The starting design is a 91-residue helical minibinder against a bacterial CENP-V/GFA domain-containing protein.

Target: MKGKGKCLCGSVKLEVEYASNELGACHCSMCRNWSGGPMLAIDCADSVKISGESNVVRYKSSDWAERGFCGKCGTHLFYFLVPNNQYHLPVGLLMSGDDYKLTHQIFIDEKPEYYEFKNETQNMTGAEVFAHFESGE

Starting design: LSELLVELFRLGIRELVKNGYMSQSQANYFFRKINAIAREFLNSGGKDHKKFSKDIVDLFNEVMKSLDEKGKRTARDFIHYAYFVFFRAQQ

Computed backbone of the complex, before any changes:
Amino acid sequence: MKGKGKCLCGSVKLEVEYASNELGACHCSMCRNWSGGPMLAIDCADSVKISGESNVVRYKSSDWAERGFCGKCGTHLFYFLVPNNQYHLPVGLLMSGDDYKLTHQIFIDEKPEYYEFKNETQNMTGAEVFAHFESGE
Amino acid sequence: LSELLVELFRLGIRELVKNGYMSQSQANYFFRKINAIAREFLNSGGKDHKKFSKDIVDLFNEVMKSLDEKGKRTARDFIHYAYFVFFRAQQ
């Protein structure tokens, strides 16, 4: 599946490929601080092609991750995991016609009480990520 | 997936030591704990998934409590990495 996106001002454009239309939501305090809400992201792997790269600002949020945004308009462009050059894009950035499905929520233990998704999802705390996919439940 | 989970846990601990958020002594304690959990799981014939999962969650929570805020930020990003590894394995 292919997707295209641009920042609000148009100075940065992205072209991506993704294998699944399934999304995760992250409720951790860093994602909420950055996004103004839970981060709903699609896994684009290493497929991201950027036009207007000189306008991209990368913030190293930890030793493992960078968060990219447009230096002109502030539009959030990606969450980047350094060890494997993996990009995760806010799904709202993509202008594709693909149907997306919210299937997982992580860091549910850091989710504030003032919102709730109606979607039927597999929910896990940060710690439960290590255990969830091993469970025979 | 249990072998992958154990190796990812060990990787996360090594990265915390490498970046100065955990002493080698603390890491050795956590390595002993993960090794004990894995041994108990093998003694069950690889079948007591509920206890294994509970013990892993408890151990990870213990690790998080041992970290200052900077260490916790790194640990959260590592959890994102582990999540995507497992998510892709389910595809």
């Amino acid at each position: 599946m292919k997707g295209k996106g641009k920042c609000l001002c148009g100075s940065v454009k992205l072209e991506v490929e993704y294998a699944s239309n399934e999304l995760g939501a992250c409720h951790c305090s860093m994602c909420r601080n950055w996004s103004g809400g839970p981060m709903l992201a699609i896994d684009c792997a290493d497929s991201v092609k950027i036009s207007g790269e000189s306008n991209v600002v990368r913030y190293k949020s930890s030793d493992w991750a960078e968060r990219g945004f447009c230096g002109k308009c502030g539009t959030h462009l990606f969450y980047f995991l350094v060890p494997n050059n993996q990009y995760h894009l806010p799904v709202g950035l993509l202008m594709s016609g693909d149907d997306y499905k919210l299937t997982h929520q992580i860091f549910i233990d850091e989710k504030p009480e003032y919102y709730e998704f109606k979607n039927e999802t597999q929910n896990m705390t940060g710690a439960e990520v290590f255990a969830h996919f091993e469970s025979g439940e | 997936l249990s072998e992958l989970l154990v190796e990812l846990f060990r990787l996360g601990i090594r990265e915390l030591v490498k970046n100065g958020y955990m002493s080698q002594s603390q890491a050795n304690y956590f390595f002993r704990k993960i090794n004990a959990i894995a041994r108990e799981f093998l003694n069950s014939g690889g079948k007591d998934h509920k206890k294994f999962s509970k013990d892993i969650v408890d151990l990870f929570n213990e690790v998080m409590k041992s970290l200052d805020e900077k260490g916790k930020r790194t640990a959260r990003d590592f959890i994102h990495y582990a999540y995507f590894v497992f998510f892709r394995a389910q595809q």

Binder helix 4 supplies most of the interface, touching target Met30, Trp64, Tyr79 and Phe107. Helices 1 and 3 join it around a short target helix bearing Phe130 and the following loop, which holds Phe133 and Glu134. All structures and binding effects here come from computation, not measurement. Each trial modifies the parent, the best design so far.

## Trial 1: F60V, R76I

F60V with R76I yields a much tighter predicted binder. Val60 keeps the contacts with target Ala127 and Phe130. Ile76 gives up a salt bridge to target Glu110 but still lies against Cys28, Met30 and Phe107, a nonpolar patch that may prefer a compact hydrophobic partner. Neither substitution is tested alone, and both carry forward.

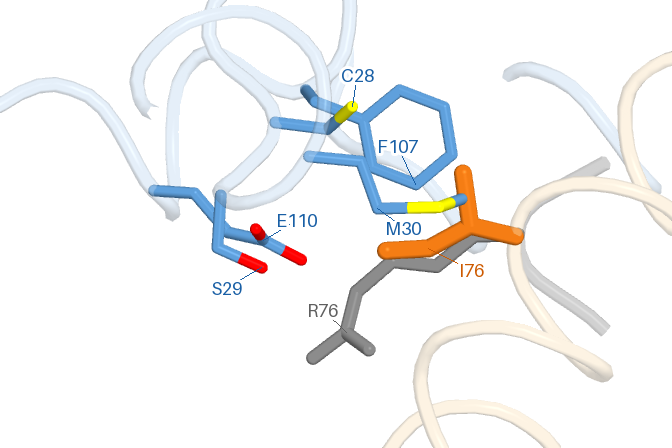
R76I, with the old side chain gray, the new one orange, and target residues including Cys28, Met30, Phe107 and Glu110 blue. Each close-up shows one of several predicted models, with close polar atoms joined by dashes; the text goes by what most predictions agree on, which may be fewer bonds.

## Trial 2: F9Y, F86Y

For predicted binding, F9Y with F86Y is very harmful. The rings still meet target Phe130 and Phe133, respectively, while binder Ser2 loses a hydrogen bond to target Glu134. Placing unpaired hydroxyls against nonpolar rings may be costly.

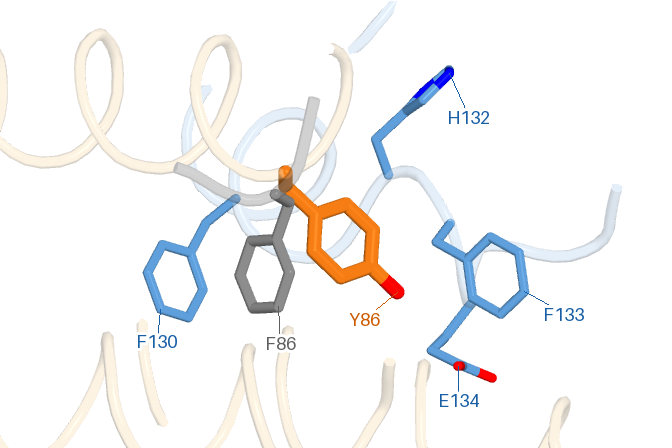
F86Y near target Phe130 and Phe133.

## Trial 3: R73Y, F86W

The computed verdict on R73Y with F86W is strongly unfavorable. Position 73 still touches target Met30, and position 86 target Phe133. Added ring bulk may fit poorly, but these preserved contacts do not explain so large a loss.

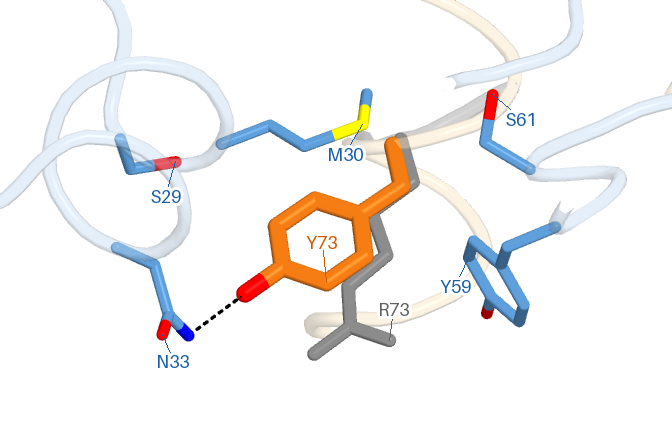
R73Y near target Ser29, Met30 and Tyr59.

## Trial 4: S53Y, I79Q

Given S53Y and I79Q, predicted binding drops sharply. Tyr53 adds contact with target Ala131. Gln79 hydrogen-bonds to the backbone of target Gly126 but leaves Val129 and Phe130, and binder Ser2 releases target Glu134. The new bond probably cannot repay the lost nonpolar packing.

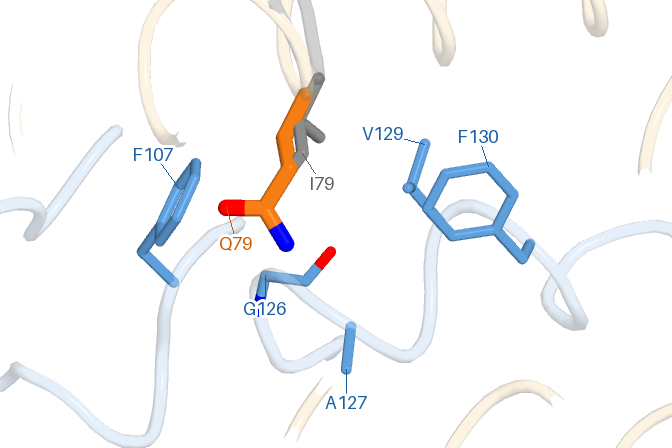
I79Q among target Phe107, Gly126, Val129 and Phe130.

## Trial 5: N19D, R73E, Y81L

The modelled effect of N19D, R73E and Y81L on binding is negative. Asp19 puts a like charge beside target Asp63, which asparagine only grazes. Glu73 stays on target Met30, and binder Leu81 keeps target Trp64 and Pro83 but loses Asn84. Repulsion and the missing ring could both contribute.

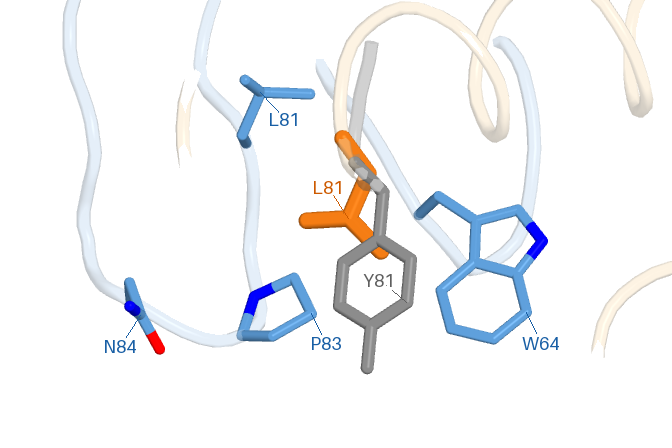
Y81L beside target Trp64, Pro83 and Asn84.

## Trial 6: F84S, F86M, F87K

With F84S, F86M and F87K, the binder is predicted to bind more strongly than the parent. Ser84 trades packing against target Leu81, Gln86 and His88 for a hydrogen bond to target Asn84. Met86 and Lys87 both retain target Phe133, and the lysine adds a salt bridge to target Asp43. Polar partners appear to suit this end of the site, though the credit cannot be divided. All three substitutions enter the parent.

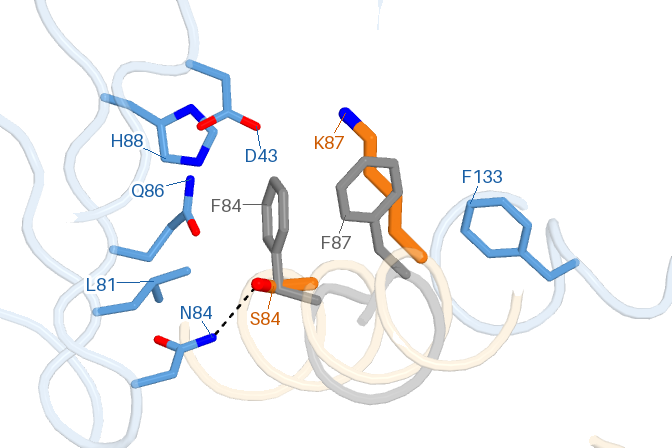
F84S and F87K with target Asp43, Asn84, Gln86 and Phe133.

## Trial 7: M86Y, R88Y

M86Y with R88Y yields a looser predicted binder. Tyr86 leaves target Phe133 for His132 and a hydrogen bond to the Phe130 backbone. Tyr88 only brushes target Gln86, losing arginine's hydrogen bond. Position 86 may again disfavor a side chain larger than phenylalanine.

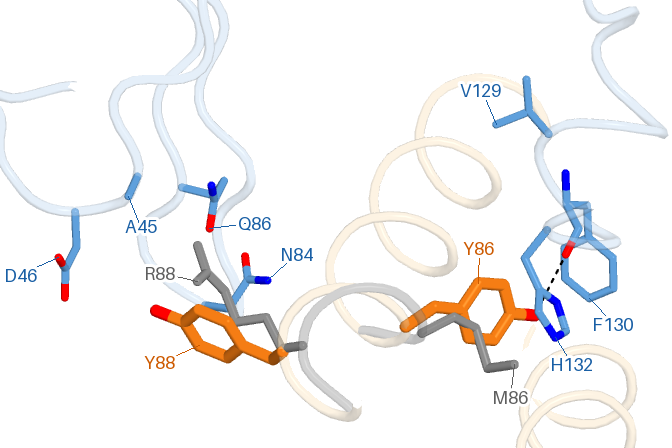
M86Y and R88Y near target Gln86, Phe130 and His132.

## Trial 8: I79V, Y81F

For predicted binding, I79V with Y81F is essentially inconsequential. Val79 retains target Phe107, Val129 and Phe130, while Phe81 retains target Trp64, Pro83 and Asn84. Isoleucine's extra carbon and tyrosine's hydroxyl both seem dispensable. The parent stays unchanged.

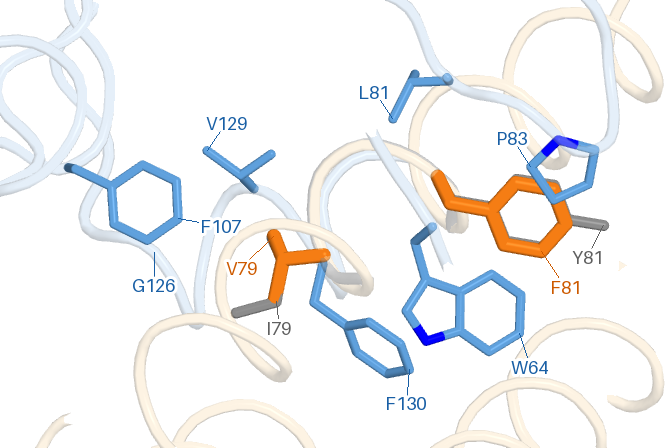
I79V and Y81F with target Trp64, Pro83, Phe107 and Phe130.

## Trial 9: L5W, D77L

The prediction for L5W with D77L is strongly unfavorable. Trp5 keeps leucine's target partners, Phe130, Ala131 and Glu134. Leu77 rests against target Met30, Ser61 and Trp64 but cannot make aspartate's hydrogen bonds to Ser61, Ser62 and Tyr79. Losing that network is a likely cost, possibly compounded by tryptophan's bulk.

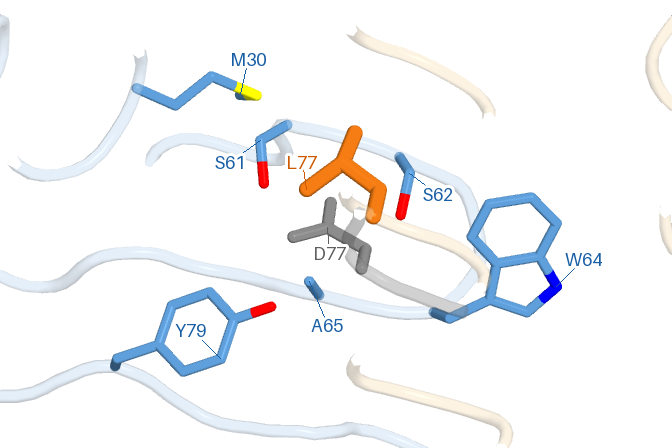
D77L among target Ser61, Ser62, Trp64 and Tyr79.

## Trial 10: F78L, K87R

Given F78L and K87R, computed binding stays about level. Leu78 still covers target Trp64, and Arg87 preserves the salt bridge to target Asp43 and the contact with Phe133. Each apparently supplies the same chemistry as before, and neither is carried forward.

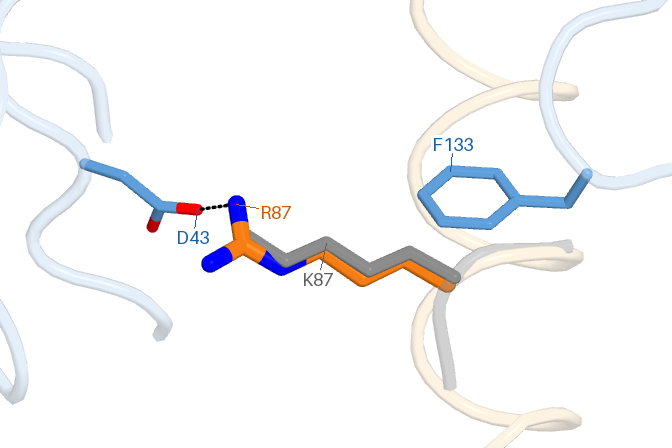
K87R with target Asp43 and Phe133.

## Trial 11: L5K, I79M

The predicted effect of L5K with I79M is strongly negative. Lys5 leaves target Phe130 and hydrogen-bonds to the backbone of Ala131 and Phe133, while Met79 loses target Val129. Binder Ser2 and His49 also lose their bonds to target Glu134. Packing around the short target helix appears to suffer from both sides.

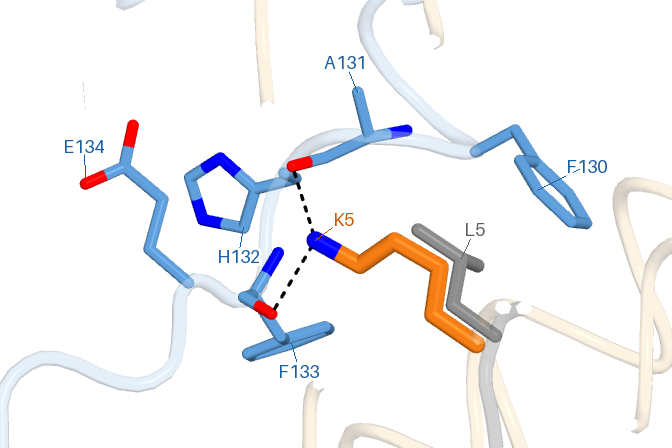
L5K beside target Phe130, Ala131, Phe133 and Glu134.

## Trial 12: F78Y, Y83M, K87V

With F78Y, Y83M and K87V, the binder is expected to bind more weakly than the parent. Tyr78 remains on target Trp64. Met83 keeps target Val129 but loses His132 and Phe133, and Val87 cannot pair with target Asp43. Either loss could account for the decline.

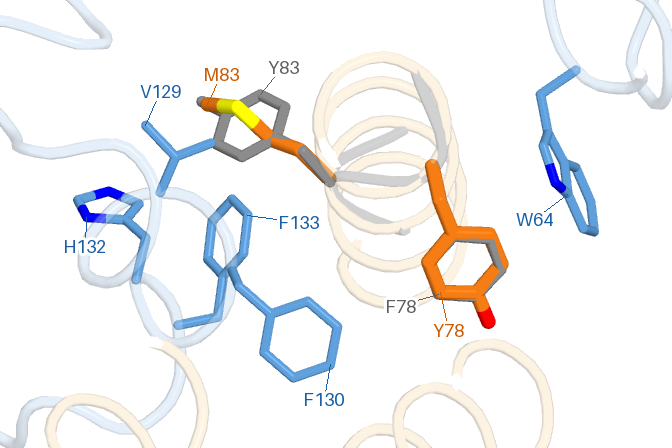
Y83M and F78Y with target Trp64, Val129, His132 and Phe133.

## Trial 13: V57Y, V60W, T74Y

V57Y, V60W and T74Y yield a much looser predicted binder. Tyr57 adds target Ala131, Trp60 keeps target Ala127 and Phe130, and Tyr74 turns a glancing contact with target Trp64 into packing and a hydrogen bond. Elsewhere, binder Ser2, Leu5 and His80 lose contacts, suggesting that the large rings disturb how the binder sits.

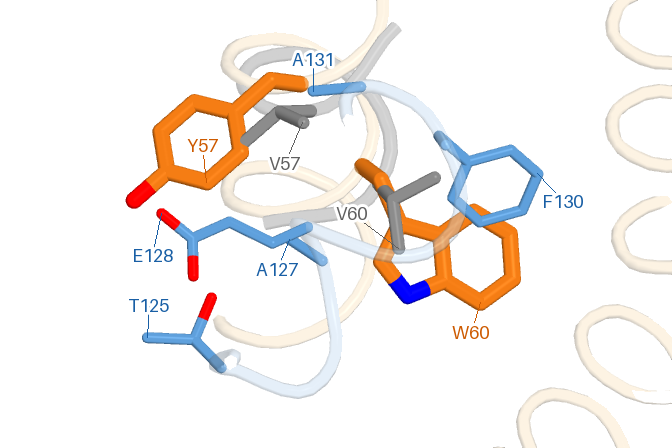
V57Y and V60W facing target Ala127, Glu128, Phe130 and Ala131.

## Trial 14: L1R, E69H

For modelled binding, L1R with E69H makes little difference. Where leucine hardly reaches the target, Arg1 forms a salt bridge to target Glu134 and a hydrogen bond to the Phe133 backbone. Position 69 has no stable contact either way. Polar bonds at a flexible terminus may be worth little, and the parent is retained.

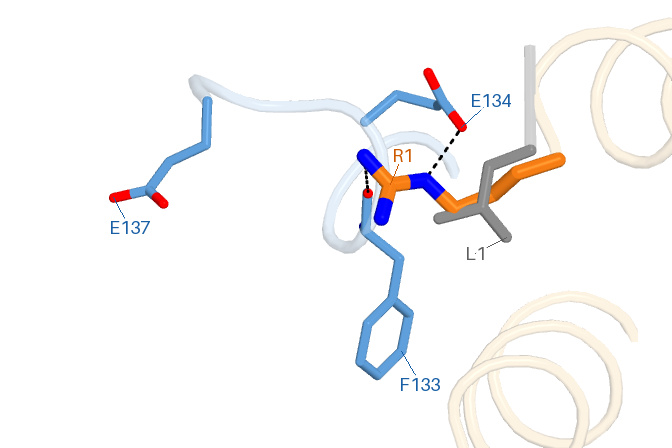
L1R near target Phe133 and Glu134.

## Trial 15: D77E, Y81F

The computed verdict on D77E with Y81F is unfavorable. Phe81 keeps its contacts and is tolerated in trial 8, which points to Glu77. Yet glutamate retains the hydrogen-bond partners and adds a salt bridge to target Arg67. The contacts do not explain the loss, though the longer chain may be strained.

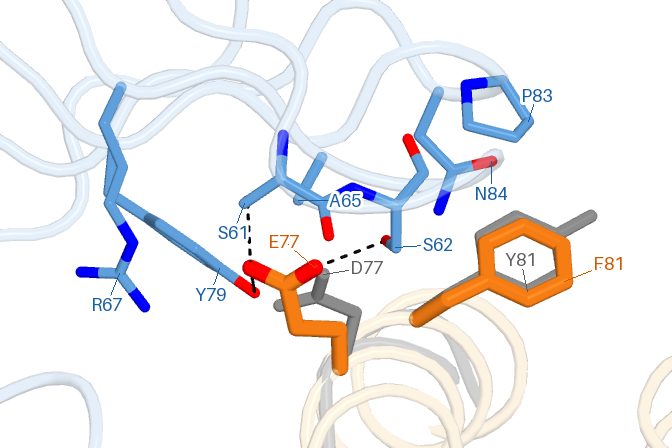
D77E and Y81F with target Ser61, Ser62, Arg67, Tyr79 and Pro83.

## Trial 16: I76R, I79M, Y81F

Given I76R, I79M and Y81F, predicted binding drops. Arg76 restores the salt bridge to target Glu110 and hydrogen-bonds to Ser29. Met79 exchanges target Val129 for Gly126, and Phe81 keeps its partners. The result fits a preference for branched nonpolar residues at binder positions 76 and 79, without separating the two.

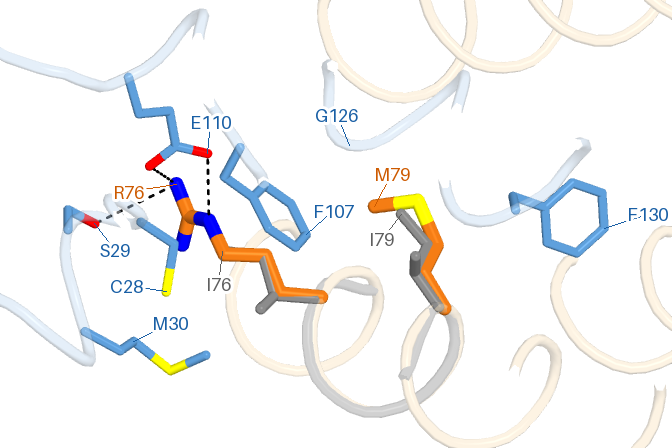
I76R and I79M among target Ser29, Met30, Phe107, Glu110 and Phe130.

## What the target favors

The best design comes from trial 6 and carries F60V, R76I, F84S, F86M and F87K. It is predicted to bind far better than the start, with a confidently modelled interface.

Final design: LSELLVELFRLGIRELVKNGYMSQSQANYFFRKINAIAREFLNSGGKDHKKFSKDIVDLVNEVMKSLDEKGKRTAIDFIHYAYSVMKRAQQ

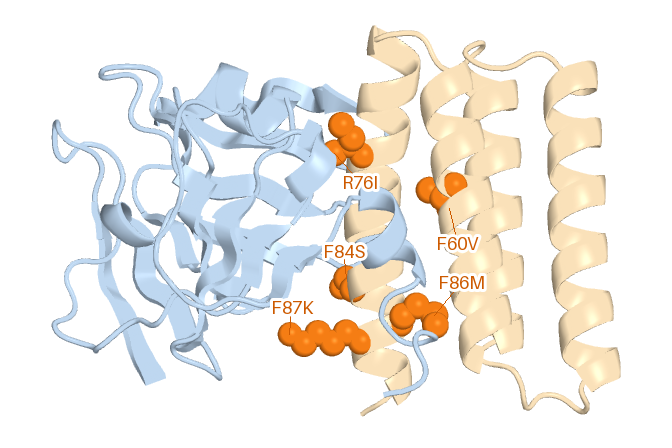
The final complex, with the target pale blue, the binder pale orange and side chains that differ from the start as orange spheres.

Because substitutions come in groups, preferences at single positions are inferred. The predictions favor compact nonpolar residues around target Met30, Phe107 and Phe130: binder Leu5, Val60, Ile76, and isoleucine or valine at 79. Against target Trp64, they accept phenylalanine or leucine at binder position 78 and favor tyrosine or phenylalanine at 81. Binder Tyr83 and Met86 cover target Phe133.

The favored polar residues are binder Asp77 for target Ser61, Ser62 and Tyr79, binder Ser84 for target Asn84, and lysine or arginine at binder position 87 for target Asp43.

Within the binder, the predictions argue against large rings at 57 and 60, tyrosine or tryptophan at 86, lysine or tryptophan at 5, glutamine or methionine at 79, leucine or glutamate at 77, and an acid at 19. Extra hydrogen bonds and salt bridges do not reliably improve predicted binding, especially when they displace nonpolar packing.